User: How can a nanobody grip a surface that mixes acids, bases and aromatic rings? The target is a hemipteran PiggyBac transposable element-derived protein domain-containing protein.

Target: MKFRSVFKPYQKVCVDESIVEWKGRLKFKQYIPSKRHRFGIKLFVLCDCKTGYVLDYLVYTGDNKHINFNESLKQSGSVITTLMEPYLNKGHIIYMDNWYSSPLLYQYLSEHNTGACGTVRNNRKGIPMFPTKLAPGQCISAITKGMMTCKWKDKRDVHMLSTVHDTNMSVTNKTDRVGNKIKKPDCILDYNVNMGLIDKSDMQMSFNNTARRSIKWYKKFFFSSA

Starting nanobody: QVQLVESGGGLVQAGASLRLSCAASGSISDYLITEMGWYRQAPGKQRELVAAIEQYTTRSNYADSVKGRFTISRDRAKNMVYLQMNSLKPEDTAVYYCNFELYSDKTLTDSWGQGTQVTVSS

Backbone model:
């Protein structure tokens, strides 16, 4: 059973993960713990960035036939395309972290009129090798086939991929040691806003309660005696 | 945090088989693991993917050089991953590393084993 909100989302959406844990032993041929420890169920959650409303989610239970697998996009890309299926070709922009992001996924989304922005692993296929050392505040970028990728040095290296940003940087309200205003890439500013915009107190608390009830139903159905 | 221990390496002649095993020690919840895999590094070369198995889809992928000869499998209950290596060639000589990819709280990390040597003589 798939939860789907009746709320019509704004343009910007994001994917995050959530884990619901409990203690106990379960006897199940493919998933039998050898000793007492926590069990958990992982959720992949699609949210509206502006309001924090949950649009949809996927539940992973170990035998996951709910993911519409795309061989070229592998598991993490297939999670995204499964969640986004009803929202493709509508001009949405999806924000995601580096477990999901890949050039192939972003190309797929772009071909379906859907923008993407997120962090990306530097070893993902199609991500160029940037220099190992950057000075603080330095950014190096590359653009190919409508995708921008960059490496920016803050306290740590940050690698970004985007189909909706150029290489521009903007001044922030923070200053360095010398008193100069700090610049950040526009894609990072946009990412931080949209991945952090969800009101973590109100909307996330409501989702967690609803998800716990839904997962209780899944446990009963999936394990036949839960 | 997570410690991985490989076993099953050794010296064999071309055409032989080996089975590598990798176990995670410590307390780890299996829903944090997203992928398990084997990488190898020959002297003077970069570490390369040999085989990987996806946690959530159970699909496997292989380097072209080992397709049809190597098989990756896992035991989810024991948090173990295996590599069956058949029809070994001298070109397969390398240190083989086990890798678990972990993902939680927007953080993606890799855990690596110390490696096990596989040497294939002609």
């Amino acid at each position: 059973m798939k939860f789907r909100s009746v709320f019509k989302p704004y343009q910007k959406v994001c994917v995050d993960e959530s884990i619901v844990e409990w203690k106990g032993r379960l006897k199940f041929k493919q998933y039998i713990p050898s000793k007492r420890h926590r069990f958990g169920i992982k959720l992949f959650v699609l949210c509206d960035c502006k309001t924090g409303y949950v649009l949809d989610y996927l539940v992973y239970t170990g035998d996951n036939k709910h993911i519409n697998f795309n061989e070229s996009l592998k598991q993490s890309g297939s999670v995204i395309t499964t969640l986004m299926e009803p929202y493709l070709n509508k001009g949405h922009i999806i924000y995601m972290d580096n477990w999901y992001s890949s050039p192939l996924l972003y190309q797929y989304l772009s071909e379906h009129n859907t923008g993407a922005c997120g962090t990306v692993r530097n070893n993902r296929k199609g991500i160029p090798m940037f220099p190992t050392k950057l000075a603080p505040g330095q950014c190096i970028s590359a653009i190919t086939k409508g995708m921008m990728t960059c490496k920016w040095k803050d306290k740590r290296d940050v690698h970004m991929l985007s189909t909706v940003h150029d290489t521009n940087m903007s001044v922030t309200n923070k200053t360095d040691r010398v008193g100069n205003k700090i610049k950040k890439p526009d894609c990072i500013l946009d990412y931080n806003v949209n991945m952090g915009l969800i009101d973590k107190s109100d909307m996330q608390m409501s989702f967690n309660n609803t998800a716990r009830r839904s997962i209780k139903w899944y446990k009963k159905f999936f394990f036949s005696s839960a | 945090q997570v410690q991985l221990v490989e076993s099953g390496g050794g010296l064999v002649q071309a055409g032989a088989s080996l089975r590598l095993s990798c176990a995670a020690s410590g307390s780890i919840s299996d829903y944090l693991i997203t992928e398990m895999g084997w990488y190898r590094q020959a002297p003077g070369k970069q570490r390369e993917l040999v085989a990987a198995i996806e946690q959530y889809t159970t699909r496997s992928n292989y380097a072209d050089s080992v397709k049809g000869r190597f098989t990756i499998s896992r035991d989810r209950a024991k948090n173990m991953v295996y590599l069956q290596m058949n029809s070994l060639k001298p070109e397969d000589t390398a240190v083989y590393y086990c890798n678990f990819e972990l993902y939680s709280d927007k953080t993606l990390t890799d855990s690596w084993g110390q490696g096990t040597q596989v040497t294939v003589s002609s």

Reply: It must cover the rings while finding partners for the charges it buries. All structures and outcomes here are computed, not measured. Numbering is sequential along each chain; mutated residues are the binder's, and their contact partners the target's.

User: Glu101 in CDR3 hydrogen-bonds to Trp99 and forms a salt bridge with Arg121. Does Glu101Lys improve binding?

Reply: No, a large regression is predicted, with no reliable binding pose. Lysine probably turns attraction to Arg121 into repulsion.

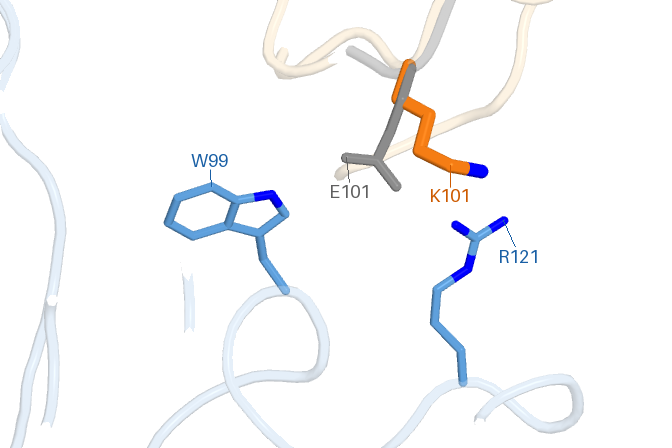
Glu101Lys overlaid on the earlier pose, with the old side chain gray, the new one orange, and target Trp99 and Arg121 blue. In every panel, a dashed line is a polar contact in that particular model; a bond that most other predictions lack is treated as absent in the text.

User: Arg59 in CDR2 lies against Phe69 and pairs with Glu71. Should Arg59Tyr keep, gain or lose binding?

Reply: It is expected to lose binding, and its placement is uncertain. This design may depend on the salt bridge, which neutral tyrosine cannot form.

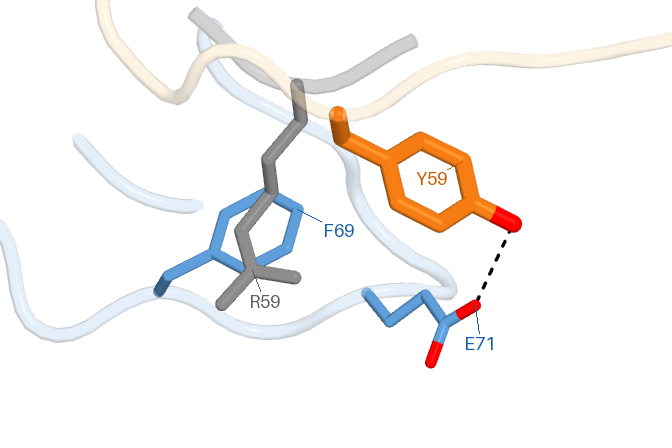
Arg59Tyr beside target Phe69 and Glu71.

User: Tyr103 in CDR3 touches Glu17 and Trp99, and hydrogen-bonds to Asp97 and, through backbone, Lys42. Is Glu101Phe+Tyr103Lys, which also replaces the acid facing Arg121, a poorer binder?

Reply: Yes, far poorer in the prediction, with no dependable pose. Losing the Arg121 bridge could contribute, but this mutant cannot separate the two mutations.

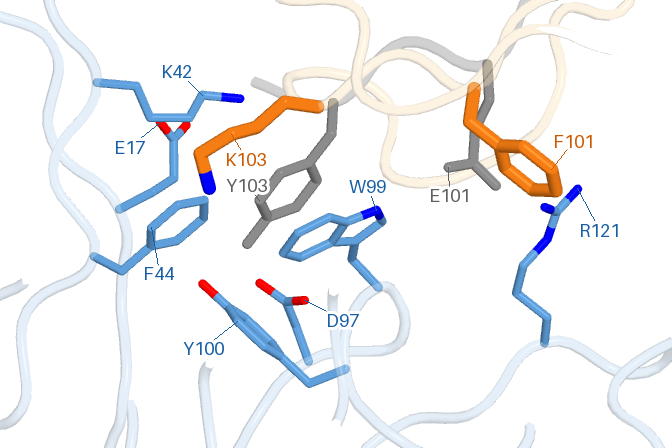
Glu101Phe+Tyr103Lys overlaid on the earlier pose near target Glu17, Asp97, Trp99 and Arg121.

User: Ser29 and Leu32 in CDR1 make no lasting target contact. Is Ser29Met+Leu32Thr an improvement?

Reply: No, predicted binding falls sharply and no clear pose emerges. The contacts do not explain this; the loop's shape may change.

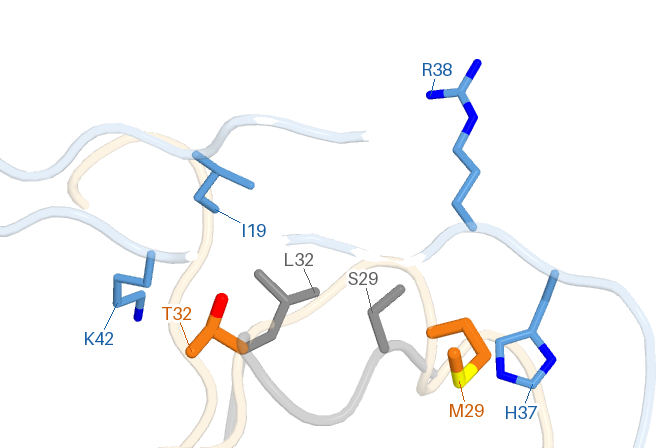
Ser29Met+Leu32Thr overlaid on the earlier pose near target Ile19, His37, Arg38 and Lys42.

User: Leu108 in CDR3 rests against Asn98, Trp99 and Arg121. What is expected of Tyr103Asn+Leu108Ile, which also removes the ring beside Glu17 and Asp97?

Reply: A predicted gain in binding, making this the best design so far. Ile108 keeps leucine's partners, while Asn103 touches only Trp99. Binder Gln55 gains a backbone hydrogen bond with Gln75, binder Asp105 loses one with Glu17, and binder Arg59 trades its Glu71 bridge for a bond to Leu73's backbone. The loops may settle more comfortably, though neither mutation can be credited alone.

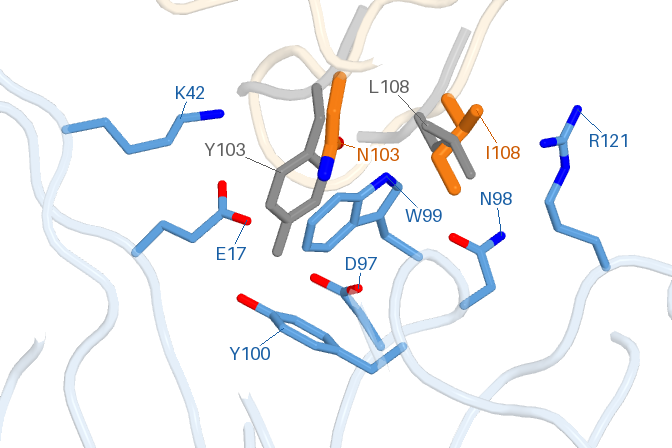
Tyr103Asn+Leu108Ile among target Glu17, Asp97, Asn98, Trp99 and Arg121.

User: In that design's CDR2, Tyr56 nestles against Phe44, Tyr60 and Trp99, hydrogen-bonding to Lys42 and, through backbone, Gln75. Thr57 touches Gln75. Is adding Tyr56Arg+Thr57Val worse for binding?

Reply: Yes, it is modelled as much worse, without a settled pose. Arginine plausibly suits an aromatic patch beside Lys42 badly, although valine may share the blame.

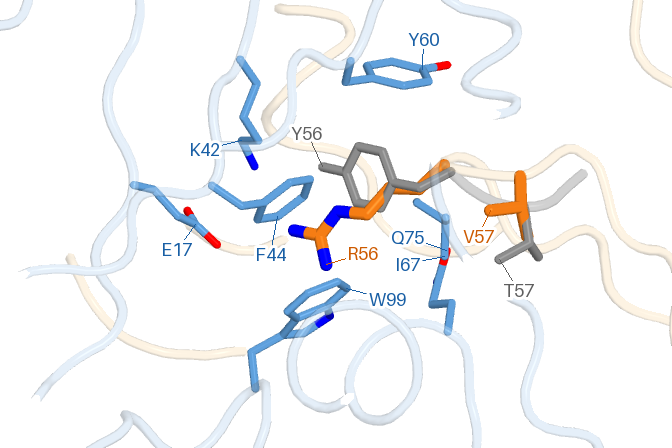
Tyr56Arg+Thr57Val overlaid on the earlier pose near target Lys42, Phe44, Tyr60, Gln75 and Trp99.

User: Lys106 in CDR3 forms a salt bridge with Asp16. Does Lys106Gly improve binding?

Reply: No, a large regression is computed, and the nanobody cannot be placed reliably. Glycine removes the charge and may also loosen the loop.

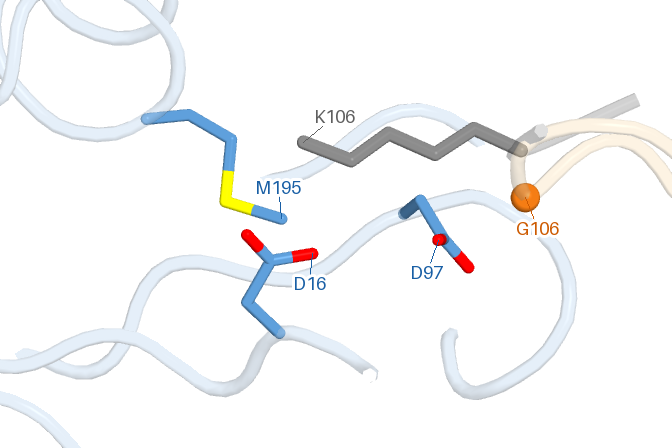
Lys106Gly overlaid on the earlier pose near target Asp16, Asp97 and Met195.

User: Glu101Asp shortens the acid that meets Trp99 and Arg121. Is binding kept, gained or lost?

Reply: A heavy loss is predicted, with no convincing pose. Charge alone seems insufficient: reaching both partners probably takes glutamate's length.

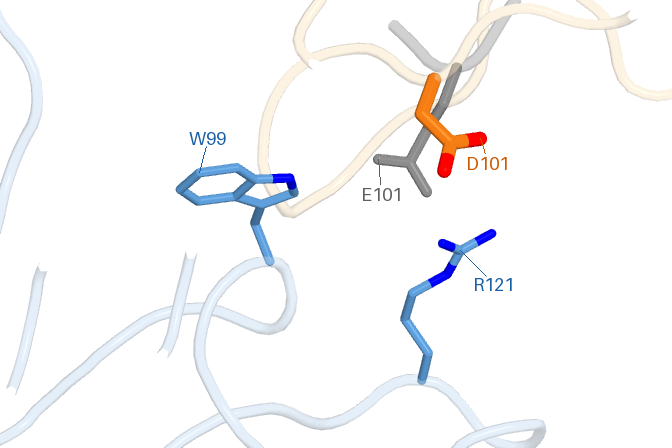
Glu101Asp overlaid on the earlier pose near target Trp99 and Arg121.

User: Asn103 touches only Trp99. Is Asn103Lys a poorer binder than the best design so far?

Reply: No, it is predicted to bind better and is carried forward. Lys103 still touches Trp99 and forms salt bridges with Glu17 and Asp97, which likely explains the gain. Elsewhere, binder Lys106 now meets Asp97, though binder Asp105 sits near the like-charged Asp16 and binder Tyr31 loses a backbone bond with Lys42. The result points to Glu101Phe as the problem in the earlier pair, albeit in a different background.

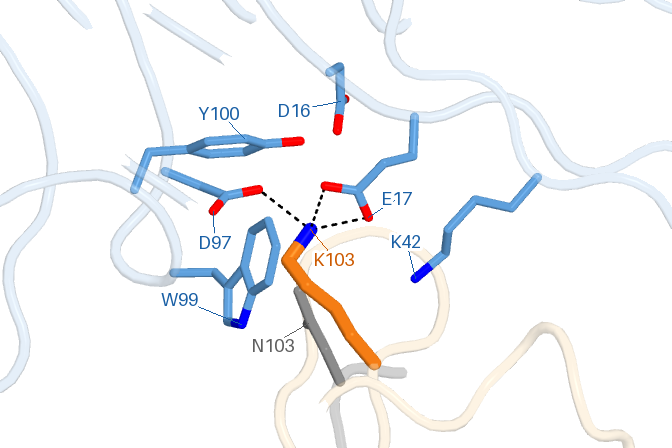
Asn103Lys among target Glu17, Asp97 and Trp99.

User: In CDR2, Gln55 touches Tyr60 and bonds through backbone with Gln75, while Thr58 has no regular partner. Is Gln55Glu+Thr58Ile an improvement?

Reply: No, modelled binding is far worse. Glu55 hydrogen-bonds to Tyr60 and Ile58 meets Gly62, but the nanobody shifts, and its Tyr31 loses Ile19 and Glu21. The new contacts apparently fail to repay that disruption.

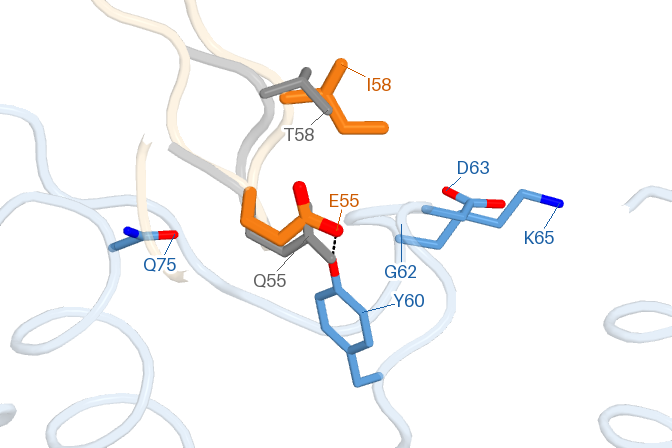
Gln55Glu+Thr58Ile beside target Tyr60, Gly62 and Gln75.

User: Thr34 in CDR1 touches Trp99 and shares a backbone hydrogen bond with Gln75. Should Thr34Val keep, gain or lose binding?

Reply: It is expected to lose a great deal, leaving no trustworthy pose. Valine is similar in size, so threonine's hydroxyl probably matters.

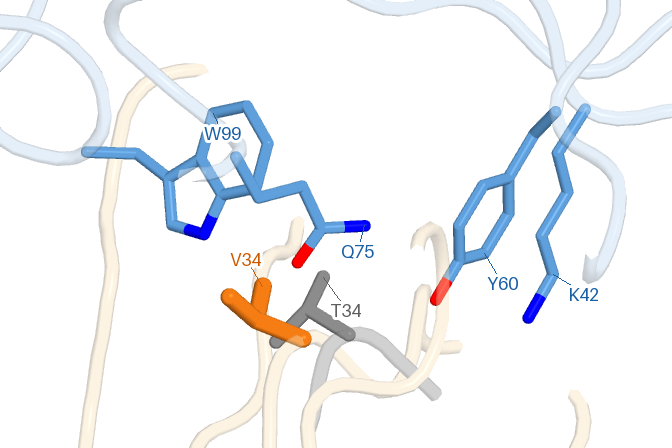
Thr34Val beside target Gln75 and Trp99.

User: Arg59 now contacts Phe69 and Leu73's backbone, and Glu101 still holds Trp99 and Arg121. Is Arg59Lys+Glu101Leu a poorer binder?

Reply: Yes, far poorer by prediction, with its position unresolved. Losing glutamate is the likely cause, given the other mutants at 101, but Arg59Lys is not assessed alone.

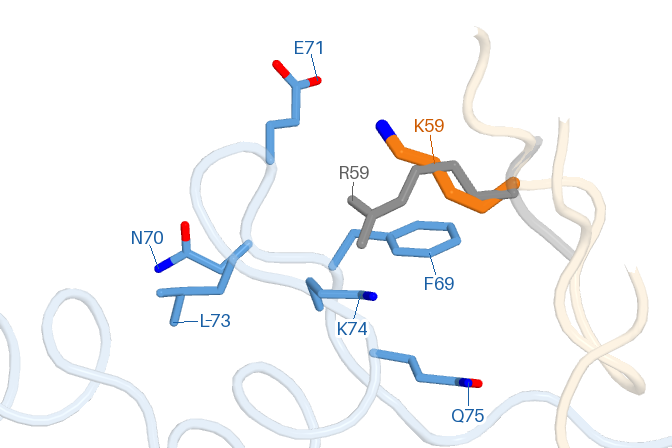
Arg59Lys overlaid on the earlier pose near target Phe69, Glu71 and Leu73.

User: With Arg59 against Phe69 and Leu73 in the best design so far, does Arg59Tyr improve binding here?

Reply: No, predicted binding is about the same, so arginine stays. Tyr59 lies against Phe69 and hydrogen-bonds to Glu71. Unlike the starting design, this one has no Glu71 salt bridge to lose, which may explain the tolerance.

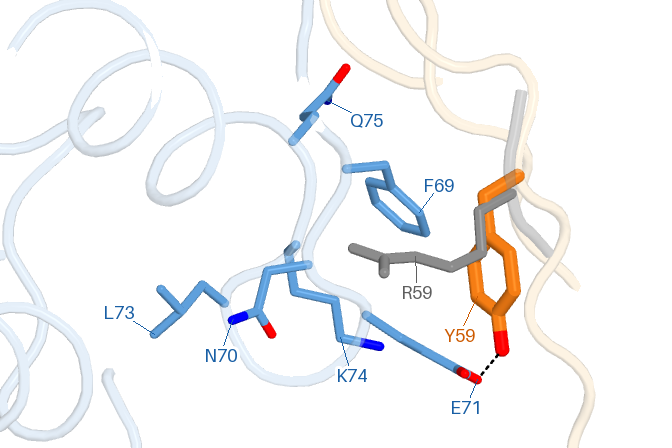
Arg59Tyr beside target Phe69, Glu71 and Leu73.

User: Lys106 now bridges Asp16 and Asp199 and touches Asp97. Would Lys106Ile keep, gain or lose binding?

Reply: A large loss is expected. Ile106 only grazes Asp97 and Asn98, and binder Tyr31 loses its packing against Glu21. As with glycine, these target aspartates are left without lysine's charge, the probable cause.

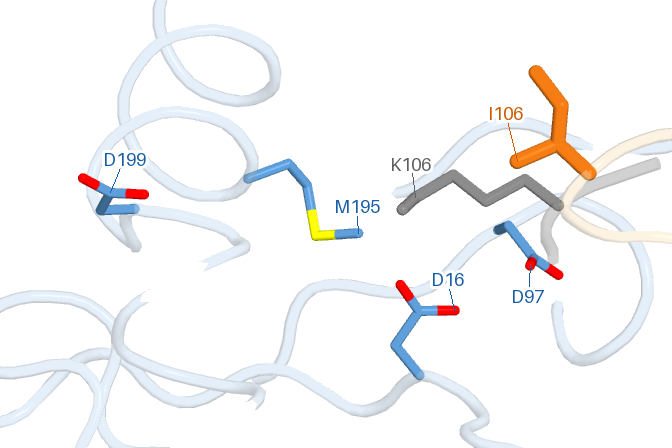
Lys106Ile among target Asp16, Asp97, Met195 and Asp199.

User: Which design comes out best overall?

Reply: The one carrying Tyr103Lys+Leu108Ile. It is predicted to bind far better than the start, with moderate confidence in its interface.

Final nanobody: QVQLVESGGGLVQAGASLRLSCAASGSISDYLITEMGWYRQAPGKQRELVAAIEQYTTRSNYADSVKGRFTISRDRAKNMVYLQMNSLKPEDTAVYYCNFELKSDKTITDSWGQGTQVTVSS

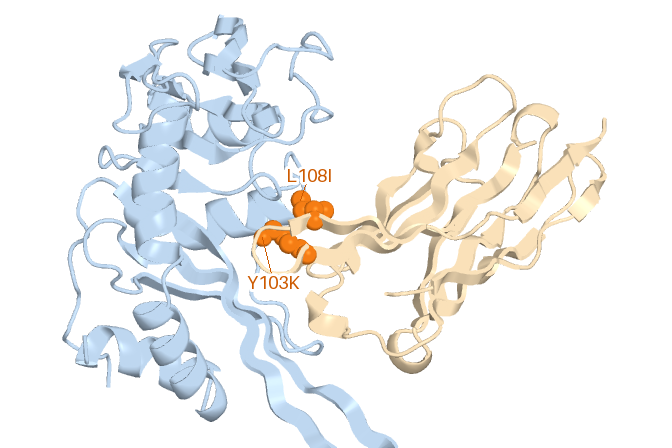
The final complex, with the target pale blue, the binder pale orange, and its Lys103 and Ile108 side chains as orange spheres.

User: What does this target want from a binder?

Reply: The predictions favor a CDR3 that matches the local charges: lysines at 103 and 106 facing the target's Asp16, Glu17, Asp97 and Asp199, and glutamate at 101 reaching its Trp99 and Arg121. Binder Ile108 adds nonpolar packing, though its separate benefit is unknown.

They also favor keeping the binder's aromatic Tyr56 against target Phe44, Tyr60 and Trp99, its small polar Thr34 beside Gln75, and its Tyr31 against Ile19 and Glu21. Binder position 59 accepts arginine or tyrosine in the final design. They disfavor shortening Glu101 or removing its negative charge, stripping the charge from Lys106 or the hydroxyl from Thr34, and assuming that CDR1 residues without target contacts are free to change.